# An antibody Fv against a bacterial helix-turn-helix domain

This site asked a binder to handle several kinds of chemistry at once. Aromatic and aliphatic side chains lay between arginines, a neighboring helix carried acidic groups, and a loop and a strand exposed backbone that needed polar partners. The target was a bacterial helix-turn-helix domain protein, and the binder was an antibody Fv.

Target sequence: MAENWENRKTSPYMRPAEAAEYVRLSVSTLAQMRVEQRGPKYFKAGGRVLYRLSDLEEWVESRIYVGTGSSLPKGASN

Starting Fv: VH: QVQLKESGPGLVAPSQSLSITCTVSGLSMDEYLFNWVRQPPGKGLEWLGMILTDGHIDYNSTLKSRLSISKDNSKSQIFLKMNSLQTIDDARYYCVRYDIDGSPFDYWGQGTLVTVSA VL: QAVVTQESALTTSPGETVTLTCRSSTGAVTTGHYPNWVQEKPDHLFTGLIGATSNRVPGVPARFSGSLIGDKAALTITGAQTEDEAIYFCALWYYRDVVFGGGTKLTVL

Here is the predicted structure of the unmutated complex.
Amino acid sequence: MAENWENRKTSPYMRPAEAAEYVRLSVSTLAQMRVEQRGPKYFKAGGRVLYRLSDLEEWVESRIYVGTGSSLPKGASN
Amino acid sequence: QVQLKESGPGLVAPSQSLSITCTVSGLSMDEYLFNWVRQPPGKGLEWLGMILTDGHIDYNSTLKSRLSISKDNSKSQIFLKMNSLQTIDDARYYCVRYDIDGSPFDYWGQGTLVTVSA
Amino acid sequence: QAVVTQESALTTSPGETVTLTCRSSTGAVTTGHYPNWVQEKPDHLFTGLIGATSNRVPGVPARFSGSLIGDKAALTITGAQTEDEAIYFCALWYYRDVVFGGGTKLTVL
């Protein structure tokens, strides 16, 4: 199931499908994160959503090291 | 017809700042990324940085403290500012288009010559 | 910082096949370095040839091809022409930095 992403890249900028595969999320989950202004940094070129590989790596690392402390704040309910 | 045209001061005194403008025509500023590259006289190329469509910049890590890249989409212009110039900064400075589909140096302007002289 | 190394000069003849190479100080060149090739002709005329290892820029003659050969990126000119006399630069991507090689002066005699 693990894929060698380096053998599949032709650009340092990933489209949502490639980015989702890299971070092991669905394309729809990444799209929801963009709507909610969370998740990996992204940018647009000609209407296309793109992710830099380095930004995906930074986001994955922050998720791994953050642990359970990243839950929603209790006082911010609703 | 795509055109990239650099405009700069020509001559800059030592320790002063350089400002160069790249004026872009024949393409949409939100579709492409842009680079600055320089070539000292008789020498090779040095990449200075790249600006993304949203204004984020990747700088040459060895020069980052002296560089500022920006753009104004409404004017179709990309800007380079470099501080604390010395004679080692003598070069022809180029604005270069980046095609996201893997051709980051496909179209070059004519470049503008900058000489640092007392 | 990484150093990108190219032959300083190569000589070929019209109709011959010539290969220019691009080596990285950090190890083998891979597709993850996104090797690019750029041509410089007199009066500072720069033209992109190849991106992402092997992707020919539209309008570039088919005699130009890019590849990885051993541990290096390579630009091959199959059937060199006299107008191919130029300086050729490769560029490699390292994280968010781009590093150009020193350039290869190709002479076609």

All structures and binding outcomes here are computational predictions, not experimental measurements. Numbering runs sequentially along each chain. Binder residues and mutations carry VH or VL, and unlabeled residues belong to the target. Each variant was built on the working design, the best up to that point, and compared with it.

## The VH loops facing Y13 and the strands

The first variant was VH D54G + I100V. VH D54 in CDR-H2 had rested against F43, and VH I100 in CDR-H3 against L50. It ranked worse and was dropped. The model could not place it reliably, so there were no new contacts to interpret. Trimming both side chains may have weakened the hold on the strands, but neither mutation could be blamed individually.

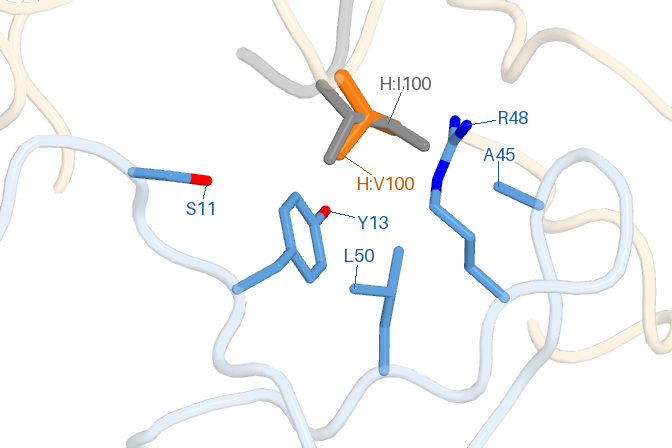
VH I100V near target Y13, A45, R48 and L50, with the old side chain gray, the new one orange and target residues blue. Dashes in these pictures mark polar contacts in a single prediction; the description keeps to bonds found in a majority of the models.

VH Y98H changed a CDR-H3 tyrosine that leaned on Y13. Predicted affinity rose sharply, and this became the working design. The histidine kept that contact and added a hydrogen bond to Y13. VH I100 now reached Y13 and F43, while VH L52 lost Y13 and VH D54 lost F43. A smaller ring with polar nitrogens probably suited the tyrosine opposite, offering it a hydrogen bond while leaving room for neighbors to pack.

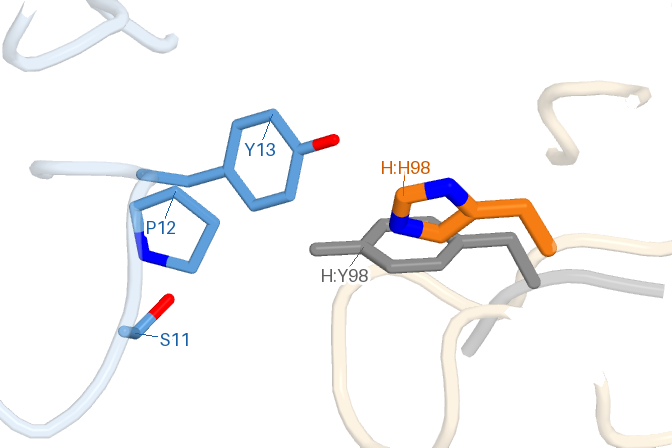
VH Y98H beside target S11, P12 and Y13.

Further along CDR-H3, VH S103D replaced a serine with no consistent target contact. It scored far below the working design and was discarded. The aspartate made no lasting contact either, so the contacts did not explain the loss. The added charge might have disturbed the loop itself.

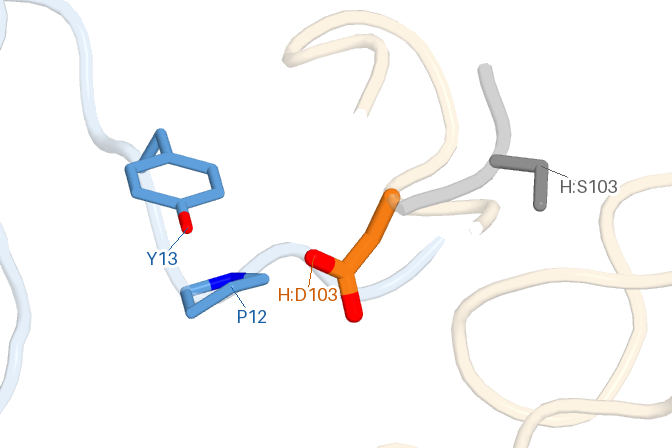
VH S103D with target P12 and Y13.

## The VL loops and the edges of the site

VL Y34S removed a CDR-L1 ring that lay along T10, S11 and P12. The modelled interface deteriorated, and the tyrosine stayed. Serine only grazed P12. Aromatic rings pack well against proline, and a short polar side chain probably could not cover this stretch of loop.

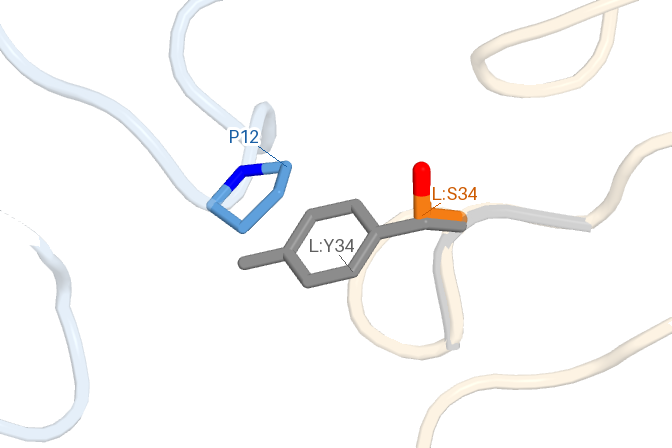
VL Y34S near target P12, with the old binder overlaid on the new pose.

Next came VH D30N with VL A52G. VH D30 in CDR-H1 shared a backbone-to-backbone hydrogen bond with G46, while VL A52 in CDR-L2 just brushed T10. The ranking was essentially unchanged, and neither was kept. Both contacts persisted, as might be expected when one used only main-chain atoms and the other was marginal.

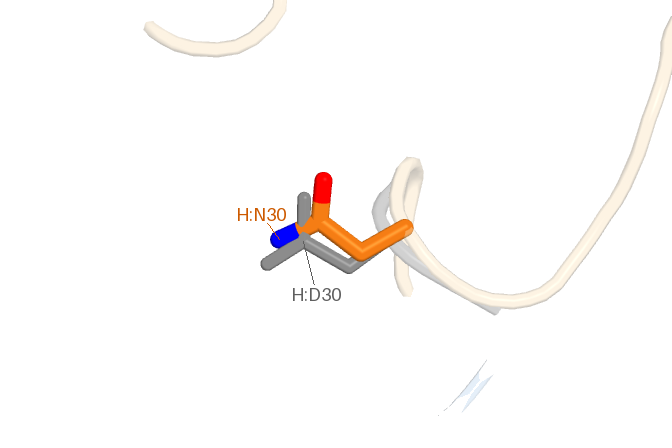
VH D30N, with no target residue near enough to be drawn.

VL R96S altered a CDR-L3 arginine that formed salt bridges with D55 and E58 and both touched and hydrogen-bonded to S54, although it sat near the positive R52. The variant was predicted to bind worse and was set aside. Serine had no persistent contact with the target. In this pose, pairing with the acidic residues apparently outweighed any repulsion from R52.

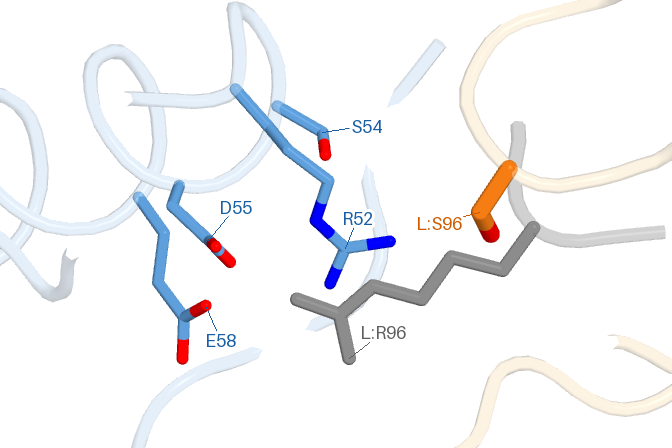
VL R96S with target R52, S54, D55 and E58.

VH D101Q was then combined with VL Y95M. VH D101 in CDR-H3 had a salt bridge to R48, and VL Y95 in CDR-L3 lay against S54. The pair ranked worse and was not retained. Glutamine hardly met R48, whereas methionine touched S54 and E57, and VL T31 gained a hydrogen bond to the E6 backbone. Losing the charge pair was a plausible cause, though losing the aromatic ring could also have mattered.

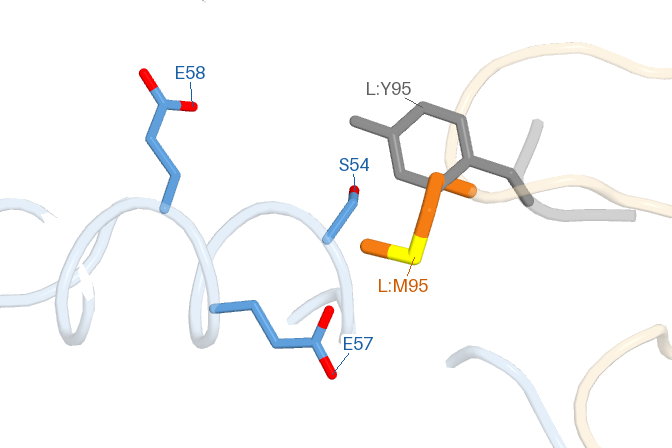
VL Y95M beside target S54, E57 and E58.

## Around F43, R52 and the adjoining helix

VH L52F + I100V changed two hydrophobic residues. VH L52 in CDR-H2 contacted F43 and R52, and VH I100 contacted Y13, F43 and L50. The modelled interface improved, and both mutations entered the working design.

The Fv settled into a different position. Phenylalanine spanned Y13, F43 and R52, while valine met Y13, A45 and L50. VH T53 gained contact with K44, and VH D54 regained F43 and took over from VH D58 as the salt-bridge partner of R52. VH L33 drew back from Y13, and VL R96 no longer sat close to R52. An aromatic ring plausibly suited a patch of rings and an arginine, with valine perhaps making room, but this variant could not separate their contributions.

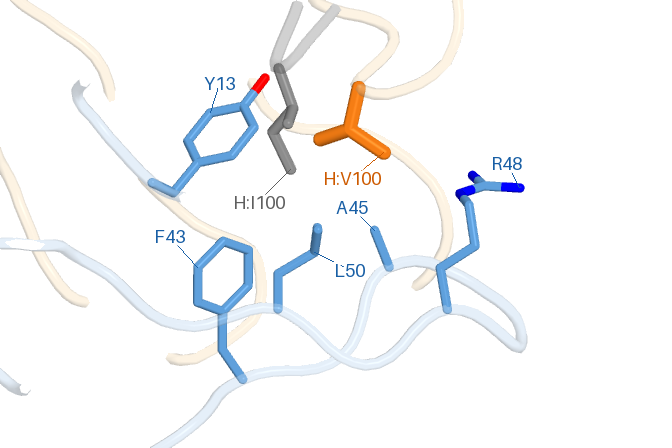
VH I100V among target Y13, F43, A45, R48 and L50.

VH H56F exchanged a CDR-H2 ring that rested on R52. Predicted affinity held level, so histidine remained. Phenylalanine made the same contact, suggesting that either flat side chain could lie against the arginine.

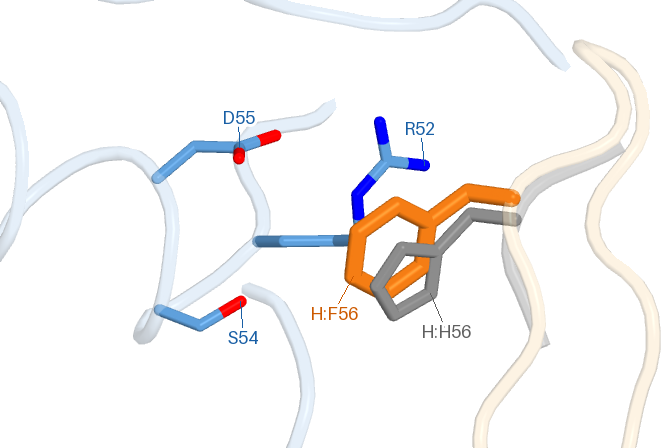
VH H56F near target R52, S54 and D55.

The next variant paired VH T53I with VL Y95S. VH T53 in CDR-H2 touched K44 and A45 and hydrogen-bonded to the K44 backbone. VL Y95 by now contacted L53 and S54, hydrogen-bonded to E57 and shared a backbone hydrogen bond with T10. This variant ranked far worse and was rejected. Isoleucine retained only A45, serine had no stable contact, and VH E31 lost G46. Removing a hydroxyl on one side and a long aromatic on the other probably loosened both ends of the interface, in unknown proportions.

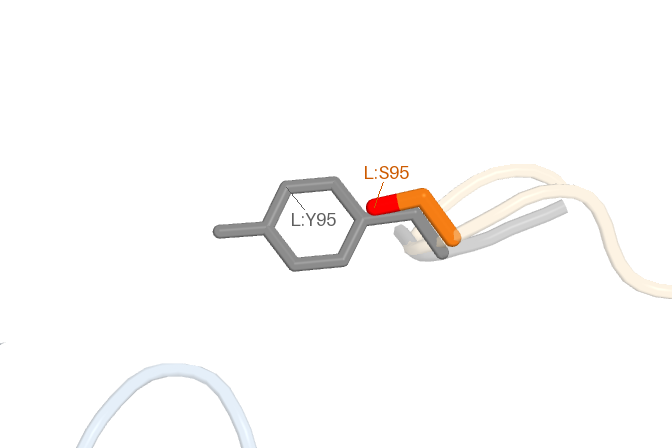
VL Y95S, with the old binder overlaid on the new pose and no target residue within drawing range.

VH F52T with VL Y95H replaced the ring spanning Y13, F43 and R52 and that same helix-facing tyrosine. Predicted affinity fell steeply, and the working design stood. Threonine kept only F43, and histidine scarcely reached S54. As the Fv moved, R52 switched back from VH D54 to VH D58, VH V100 left A45, and VH D101 stopped packing against R48. New contacts from VH L33 to F43 and VL A52 to T10 did not compensate. Both replacements were probably too short, though neither was tested alone.

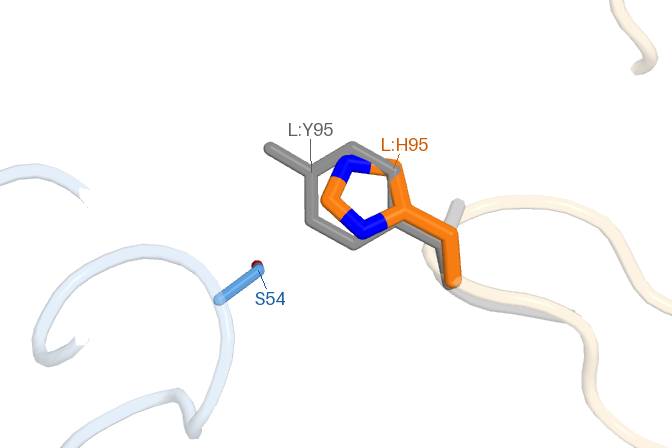
VL Y95H near target S54, with the old binder overlaid on the new pose.

## VL along the N-terminal loop

VL Y94F took the hydroxyl off a CDR-L3 tyrosine that only skimmed T10. It scored about level with the working design and was not adopted. Phenylalanine skimmed T10 too, so the hydroxyl seemed to contribute little.

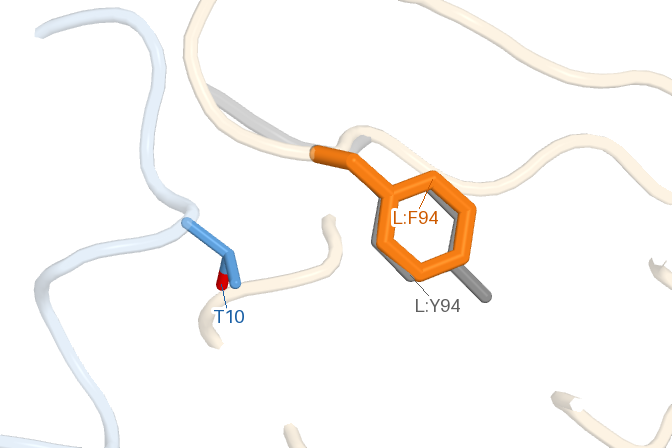
VL Y94F beside target T10.

VL G32H added a side chain in CDR-L1, where the glycine backbone hydrogen-bonded to T10 and S11. The ranking hardly moved, and glycine stayed. Histidine preserved those bonds, bonded further to S11 and touched N7 and R8. The extra contacts brought no predicted benefit, perhaps because they involved an exposed, flexible part of the target.

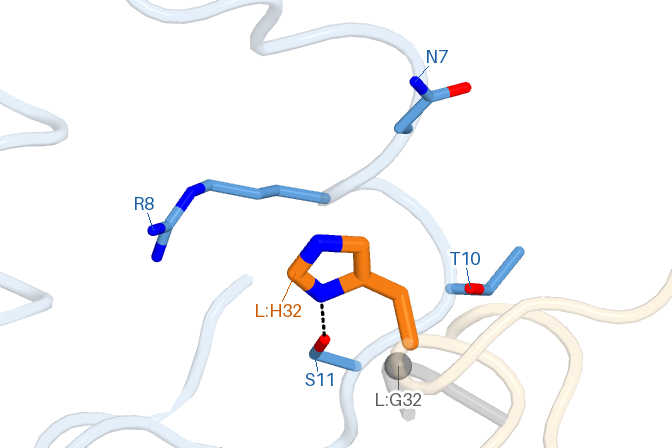
VL G32H with target N7, R8, T10 and S11.

## Around A45 and G46

VH L33R was tried with VL R96K. VH L33 in CDR-H1 lightly touched Y13, F43 and A45, and VL R96 now only brushed S54. The variant was predicted to bind far worse and was abandoned. No trustworthy pose emerged. A long, charged side chain beside that hydrophobic patch seemed the likelier problem, but the lysine could not be cleared, since the earlier serine there had also ranked worse.

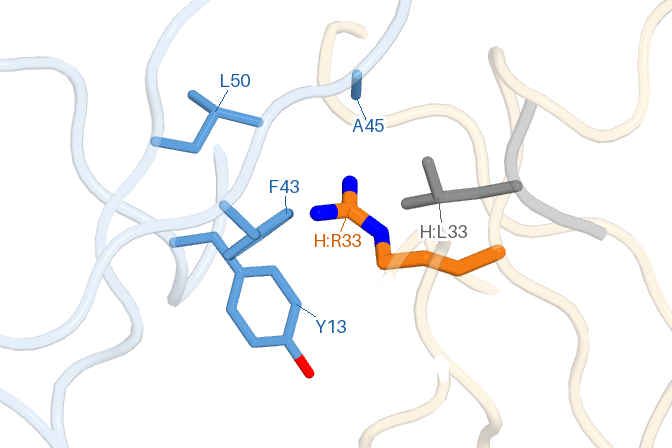
VH L33R near target Y13, F43, A45 and L50.

VH T53W, on its own, replaced the threonine that sat against K44 and A45 and bonded to the K44 backbone. The modelled interface deteriorated badly, so threonine was retained. Tryptophan instead met R15, R48, V49 and L50, and the Fv was displaced. VH D30 and VH E31 both lost G46, and VH D101 lost its packing against R48. Like the isoleucine before it, tryptophan was larger and lacked the hydroxyl, which suggested that this spot needed a small hydrogen-bonding side chain.

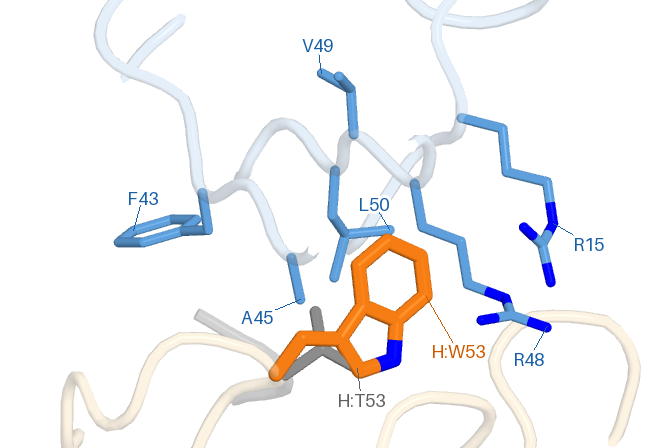
VH T53W with target R15, R48, V49 and L50, the old binder overlaid on the new pose.

VH E31V + V100I changed a CDR-H1 glutamate resting on G46 and the valine touching Y13, A45 and L50. Predicted affinity was about the same, and neither was carried forward. VH V31 still met G46, VH I100 added R48 to the valine's contacts, and VH T53 lost its packing against K44. Either branched side chain appeared acceptable at VH 100, hinting that the earlier gain owed more to VH L52F.

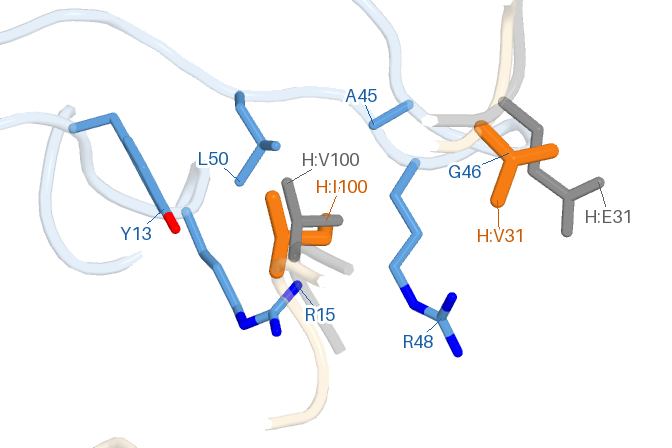
VH E31V + V100I with target Y13, R15, A45, G46, R48 and L50.

## The resulting interface

The best design overall carried VH L52F + Y98H + I100V with VL unchanged. It ranked far better than the start, and its interface was predicted with confidence.

Final Fv: VH: QVQLKESGPGLVAPSQSLSITCTVSGLSMDEYLFNWVRQPPGKGLEWLGMIFTDGHIDYNSTLKSRLSISKDNSKSQIFLKMNSLQTIDDARYYCVRHDVDGSPFDYWGQGTLVTVSA VL: QAVVTQESALTTSPGETVTLTCRSSTGAVTTGHYPNWVQEKPDHLFTGLIGATSNRVPGVPARFSGSLIGDKAALTITGAQTEDEAIYFCALWYYRDVVFGGGTKLTVL

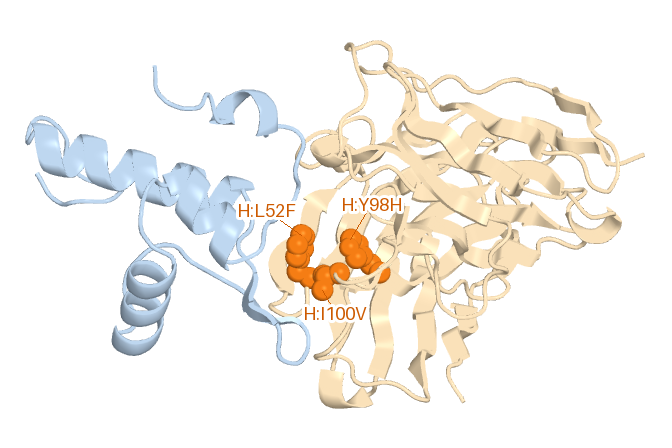
The final complex, with the target pale blue, the binder pale orange and side chains that differ from the start as orange spheres.

## What this target wants

The predictions favored close packing around Y13, F43, A45 and L50. Histidine at VH 98, hydrogen-bonded to Y13, was the clearest single gain. The favored company for it was phenylalanine at VH 52, valine or isoleucine at VH 100, and threonine at VH 53 to meet the K44 backbone.

Around that center, the favored design set acids against arginines, with VH D54 facing R52 and VH D101 facing R15 and R48. VL Y34 and VL W93 covered P12, and VL Y95 reached L53, S54 and E57, although the evidence for VH D54, VH D101 and VL Y95 came from paired mutations and VL W93 was never varied. Backbone bonds from VH D30 and VL G32 survived the substitutions tried there.

The predictions argued against bulk at VH 53, aspartate at VH 103 and serine at VL 34 or VL 96. Less certainly, they disfavored arginine at VH 33 and smaller side chains at VH 52 or VL 95.